# Mutating a nanobody against a Flavobacteriales adenyltransferase

A lysine, positively charged among aromatic neighbours, stands out on the strand-rich surface studied here. The target is nicotinic acid mononucleotide adenyltransferase from Flavobacteriales, possibly one domain of it, and the binder is a nanobody. All structures and binding effects are model predictions, so experiments might show something different.

Target: MRKIVLVLMMLFVGLVYSQEDKKVTYEQKGDLVQATYYYDNGQVEQQGFFKQEKLHGEWKYYNEEGKEIAVGSYNLGKKVGKWTFKNDDSTKEVEYLDGKVINVSEVANSGS

Starting nanobody: EVQLVESGGGLVQAGGSLRLSCVASGITLSSNELAWYRQPPGNERDWVATIFGRITEYADSVKGRFTVSRDNAKNTLYLQMNSLEPEDTATYYCWDAMGDIWGQGTLVTVSS

A model of the two together, with the target as the first chain:
């Protein structure tokens, strides 16, 4: 009877660790795989595509309230084009060419 | 006020390992894109690794040797560096993309 209690305690530790990593779904879309990652509250954390196991296409990032905080594109693991980052205070736009920053602009949001 | 403070640099022999830390205040790491950059002596600052949400990315020169991670409870970004080479010698900086904030840097010297 005492040995059964010890086994159950070890199972609880394993469950706690695995719960934090369970919130992702994958969907095959031709040669792309769409991945959706979720916060513990069920809101989308980030969503985008993989091609050949590399980040590819449009990726979107959200806060826990469901507000979009970043959007941009990858080409086979490298950021390309315009990336937009938002927080309560400002919006930042970053232009990438083949993974390298070539322009940055930032505008303070109106209000507090 | 947003601040990033790097630590963990030092002198290490080639083939060795080192873990860098970047402690953040004034921001919530889980909602931001964070990166490690390095500046070798006499050279420009180079991108090393990025973490955004659950997605990590690495420069080709460090893939398989370096691992970026985050501890949200400690509001800390880590860079685990294994199989270090003399070419990894540099001042390492953490960067918050959203605020465009840099830390002060921590020096890593890899002896041959």
């Amino acid at each position: 009877m005492r040995k059964i209690v010890l086994v159950l305690m070890m199972l609880f530790v394993g469950l706690v660790y695995s719960q934090e990593d369970k919130k992702v779904t994958y969907e095959q879309k031709g040669d792309l795989v769409q991945a959706t990652y979720y916060y513990d509250n069920g809101q989308v954390e980030q969503q985008g595509f993989f091609k050949q196991e590399k980040l590819h296409g449009e990726w979107k990032y959200y806060n826990e309230e469901g507000k979009e905080i970043a959007v941009g594109s990858y080409n086979l693991g490298k950021k390309v084009g315009k990336w937009t980052f938002k927080n309560d205070d400002s919006t930042k736009e970053v232009e990438y060419l083949d993974g390298k920053v070539i322009n940055v602009s930032e505008v303070a949001n109106s209000g507090s | 006020e947003v601040q990033l403070v790097e630590s963990g640099g030092g002198l290490v022999q080639a083939g060795g390992s080192l873990r860098l830390s970047c402690v953040a205040s004034g921001i919530t790491l889980s909602s931001n894109e964070l990166a490690w950059y390095r500046q070798p002596p006499g050279n420009e600052r180079d991108w090393v690794a990025t973490i955004f949400g659950r997605i990590t990315e690495y420069a080709d020169s460090v893939k398989g040797r370096f691992t970026v991670s985050r501890d949200n409870a400690k509001n800390t970004l880590y860079l685990q560096m294994n199989s270090l080479e003399p070419e990894d010698t540099a001042t390492y900086y953490c960067w918050d993309a959203m605020g465009d904030i840099w830390g002060q840097g921590t020096l890593v010297t890899v002896s041959s």

Numbering is sequential along each chain, with no antibody scheme. Every mutation is in the binder, and each mutant is compared with the parent sequence, the best design so far.

## E57L

What does E57L do to binding? It is predicted to impair it severely. The CDR2 glutamate lies against target L55, whereas the leucine mutant has no reliable pose. Leucine might seem a natural partner there, but target Y74 and K79 are also nearby and may favor a polar, acidic group.

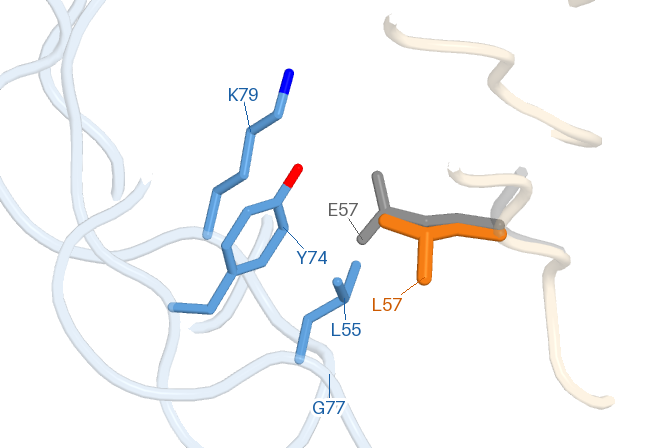
E57L laid onto the parent's pose near target L55, Y74 and K79, with the old side chain gray, the new one orange and target residues blue. These views use one predicted model apiece and draw its polar contacts as dashes; the text counts only contacts that most of the models share.

## M98S

Could M98S boost binding? Yes, the predicted gain is large, and this mutant becomes the parent sequence. In CDR3, methionine touches target F85 and K86, while serine keeps only F85. A small side chain may let the loop settle more comfortably against that ring.

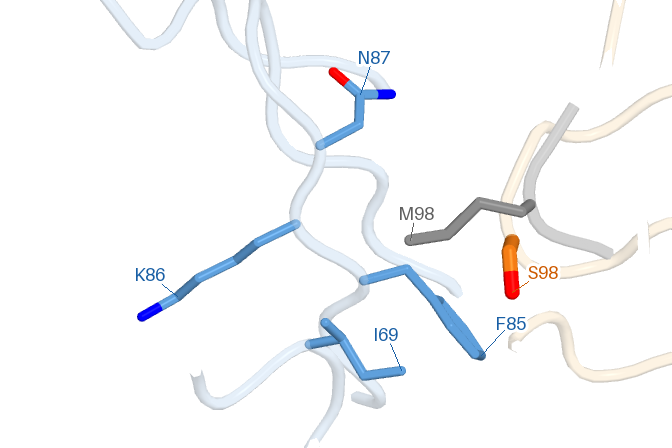
M98S beside target I69, F85, K86 and N87.

## T56L

Compared with the parent sequence, does T56L improve binding? Yes, predicted binding improves, and the mutation is kept. Neither residue at this CDR2 position holds a steady target contact. Binder R54 trades contact with target K22 for a hydrogen bond to the K23 backbone, so any effect is probably indirect.

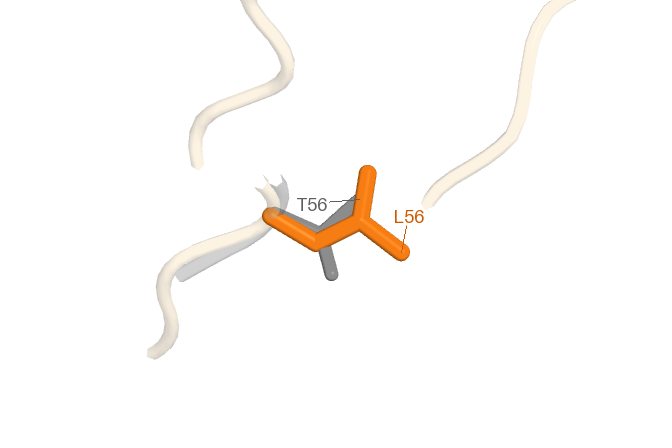
T56L, with no target residue close enough to draw.

## S30R and G99S

True or false: S30R with G99S weakens binding? True, it is predicted to become far weaker. In CDR1, arginine adds a salt bridge to target E64 where serine had no steady contact, but CDR3 position 99 loses its backbone hydrogen bond to target K92. The pose shifts, parting binder E33 from target F85 and binder E57 from target Y74. Either mutation could be responsible.

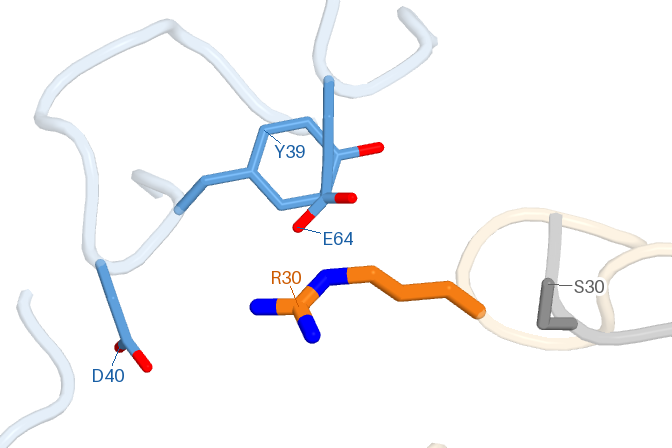
S30R near target Y39, D40 and E64.

## R54I and D100F

Do R54I and D100F affect binding at all? Yes, they weaken it sharply in the model, which finds no dependable pose. In the parent, CDR2's R54 forms a salt bridge with target E45 and hydrogen bonds to K23, Y38 and Q46, while CDR3's D100 rests on target V104. Isoleucine cannot reproduce arginine's charge or reach, a plausible cause, though D100F may contribute.

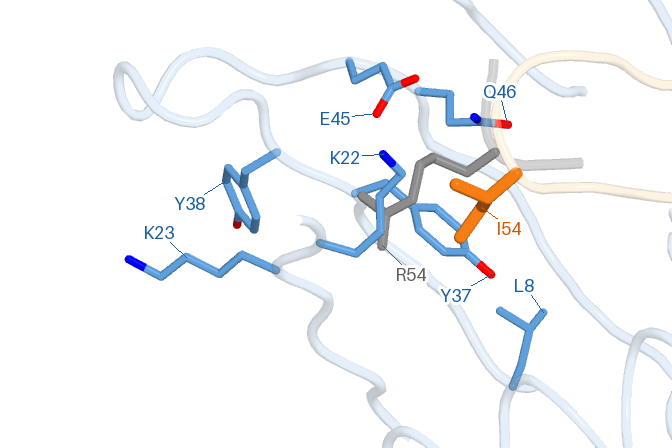
R54I among target K23, Y37, Y38, E45 and Q46.

## S31D and N32H

Is binding lost with S31D and N32H? No, a gain is predicted, and both CDR1 mutations carry forward. Aspartate rests against target I69, which serine only grazes, and histidine brushes target N87, where asparagine has no steady contact. The loop may fit more snugly, but the credit cannot be divided.

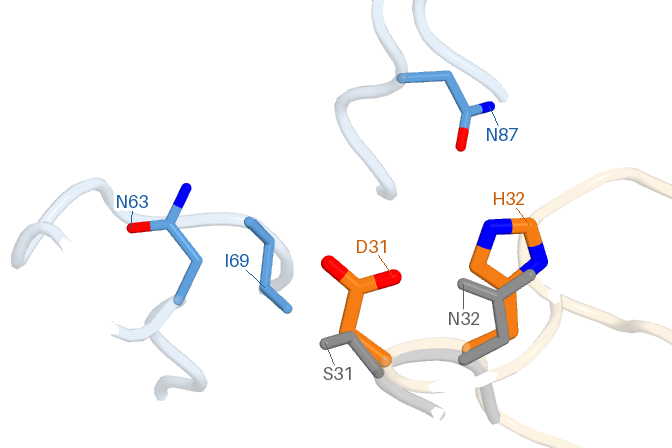
S31D and N32H near target N63, I69 and N87.

## H32T

How does H32T change binding? It is predicted to impair it greatly. The light touch on target N87 disappears, and binder D31 leaves target I69. A new salt bridge from binder E57 to target K79 does not compensate. Histidine may help shape CDR1, since its own contact seems too slight to explain the drop.

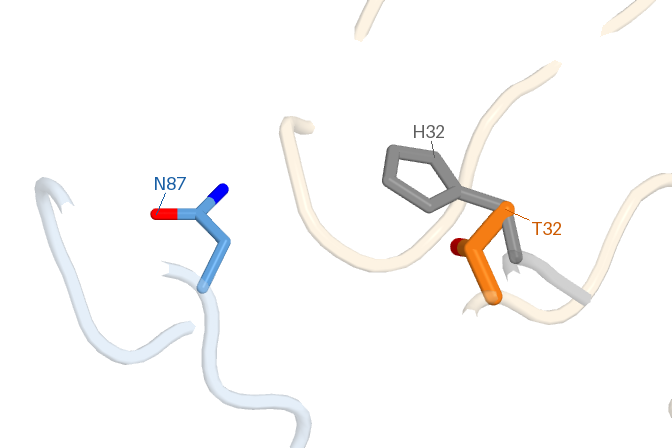
H32T near target N87.

## L56T

Could L56T strengthen binding? No, predicted binding stays about level, and leucine remains. Again, neither side chain steadily touches the target. The earlier advantage of leucine may therefore depend on the surrounding sequence, and the contacts do not say why.

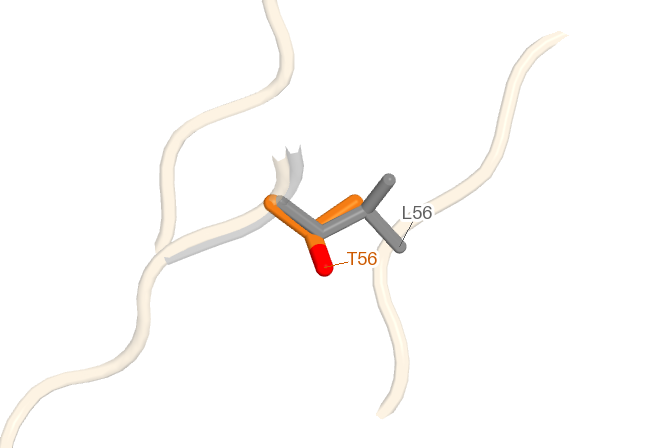
L56T, with no target residue within drawing range.

## E57L and S98N

Does E57L with S98N bind better than the parent sequence? No, predicted binding declines steeply, with no trustworthy pose. In the parent, E57 lies against target L55 and Y74 and hydrogen bonds to that tyrosine, which a leucine side chain cannot do. S98 touches target F85 and makes a backbone hydrogen bond to N87. E57L alone was already damaging, so this says little about asparagine.

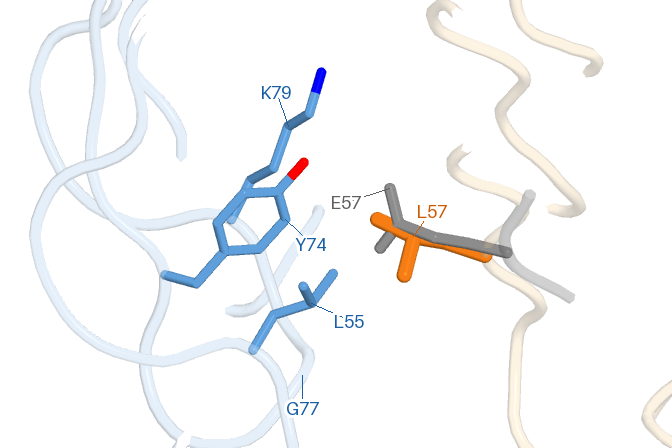
E57L near target L55, Y74, G77 and K79.

## G99N

True or false: G99N makes a weaker binder? False, predicted binding barely shifts, and glycine stays. Glycine now only skims target N87 and K92, while asparagine hydrogen bonds to N87. The new bond may merely repay the cost of stripping water from polar groups.

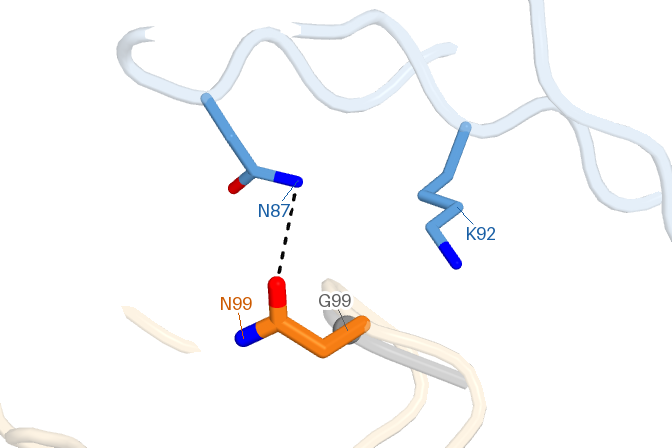
G99N beside target N87 and K92.

## I55F

Does I55F do anything to binding? Yes, it is predicted to weaken it. Isoleucine in CDR2 nestles against target Y37, L55 and W59, and phenylalanine keeps these and adds F50. However, binder F52 loses its backbone hydrogen bond to target Q46, and binder E57 no longer lies against target L55 and Y74. Despite new contacts elsewhere, the larger ring seems to push its own loop out of place.

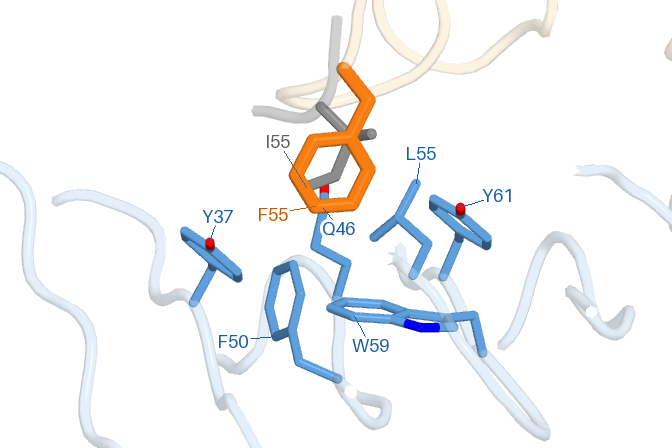
I55F among target Y37, F50, L55 and W59.

## E33T and F52I

Is binding lost with E33T and F52I? Yes, predicted binding falls heavily, and no convincing pose emerges. In the parent, CDR1's E33 forms a salt bridge with target K79 and touches F85, while CDR2's F52 lies against target Y61, A70 and F85. Threonine drops the charge and isoleucine the flat ring, and either loss could matter.

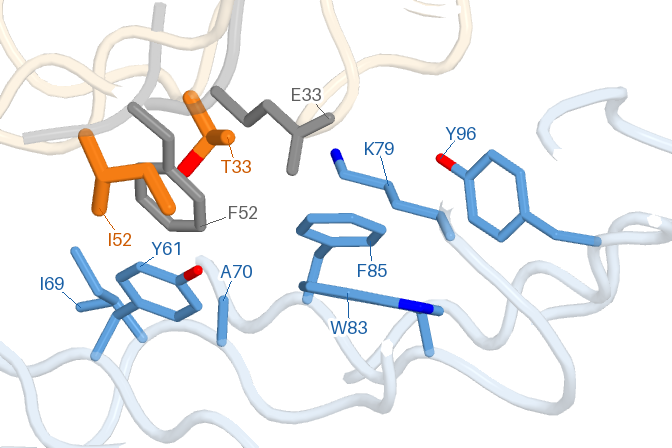
E33T and F52I near target Y61, A70, K79 and F85.

## F52Y

What effect does F52Y have? It leaves predicted binding essentially unchanged, so phenylalanine stays. Tyrosine preserves the contacts with target Y61, A70 and F85 and the backbone hydrogen bond to Q46. The ring appears to do the work, with the hydroxyl simply tolerated.

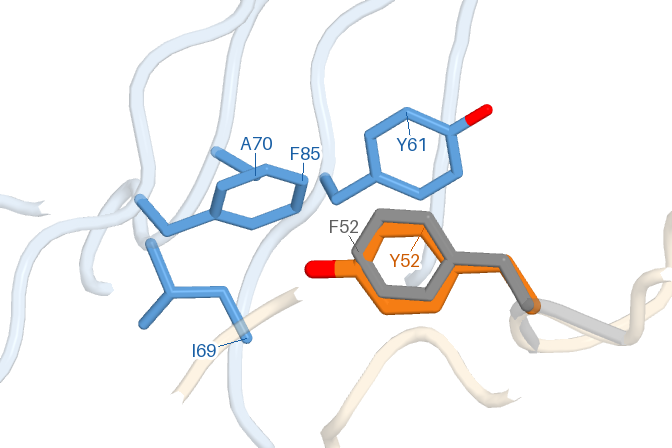
F52Y beside target Y61, A70 and F85.

## S98P

Could S98P tighten binding? No, it is expected to reduce it greatly. Proline still touches target F85, but the backbone hydrogen bond to N87 goes, and binder W95 leaves target V101. Proline lacks an amide hydrogen and constrains the backbone, so it may reshape CDR3, at a cost that new contacts from binder A97 and G99 do not offset.

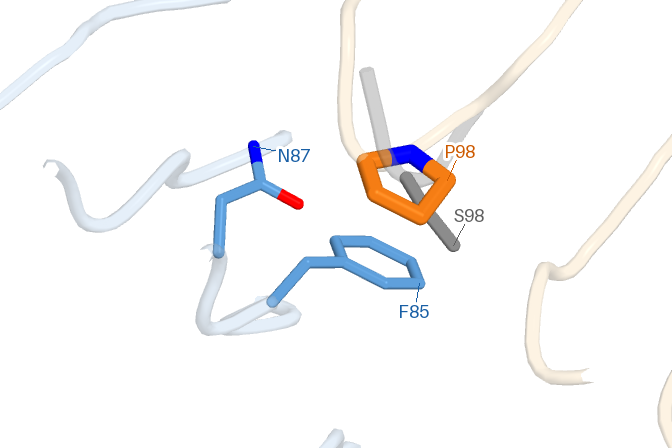
S98P beside target F85 and N87.

## F52I and R54V

Do F52I and R54V improve on the parent sequence? No, predicted binding is far poorer, and the pose is unresolved. The mutations remove the ring facing target Y61, A70 and F85 and the salt bridge to target E45. Valine also removes a positive charge close to target K22, but any relief appears insufficient. Neither mutation's share is isolated.

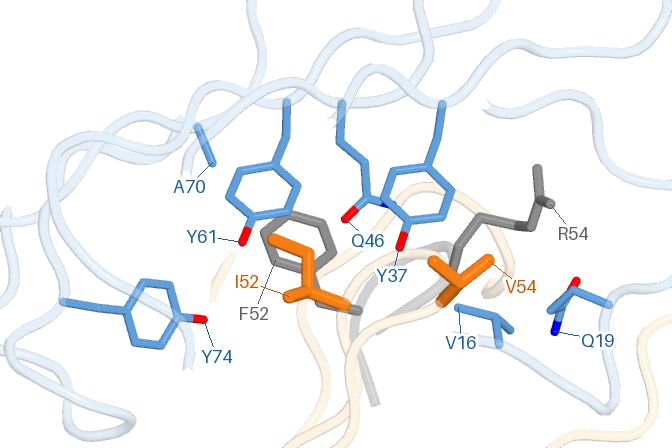
F52I and R54V with target Y37, Q46, Y61 and A70.

## H32Y and F52G

True or false: H32Y with F52G weakens binding? True, the predicted loss is large, again without a credible pose. Tyrosine enlarges the residue that brushes target N87, and glycine leaves no side chain to meet target Y61, A70 and F85. The missing ring is a likely cause, but position 32 is sensitive too.

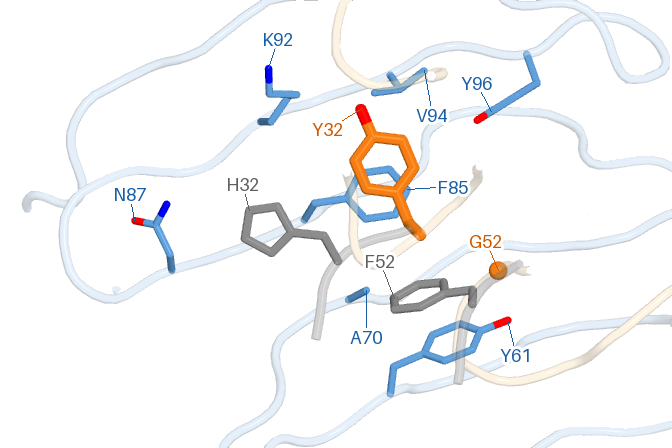
H32Y and F52G near target Y61, A70, F85 and N87.

## What this target wants

The best design carries S31D, N32H, T56L and M98S. It is predicted to bind far better than the start, with a confidently modelled interface.

Final nanobody: EVQLVESGGGLVQAGGSLRLSCVASGITLSDHELAWYRQPPGNERDWVATIFGRILEYADSVKGRFTVSRDNAKNTLYLQMNSLEPEDTATYYCWDASGDIWGQGTLVTVSS

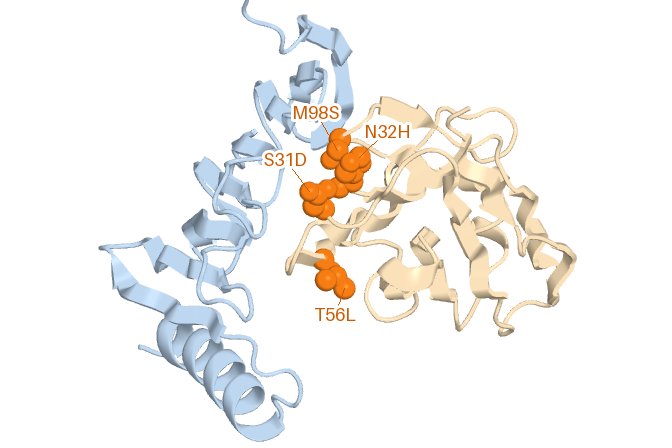
The final complex, with the target pale blue, the binder pale orange and side chains that differ from the start as orange spheres.

The predictions favor a CDR2 with phenylalanine or tyrosine at 52 against target Y61, A70 and F85, isoleucine at 55 against target Y37, L55 and W59, and glutamate at 57 beside target Y74. They also support keeping the salt bridges from binder R54 to target E45 and binder E33 to target K79, although those residues change only in double mutants.

In CDR1, they favor D31 with H32, near target I69 and N87. In CDR3, they favor a small serine at 98 beside target F85 and N87, while binder W95 and D100 rest on the target's valines. Positions 56 and 99 allow some variation.

They disfavor threonine at 32, phenylalanine at 55, leucine at 57, proline at 98, and every tested pair that removes the ring at 52 or the arginine at 54. An added contact is a poor bargain when it displaces those already in place.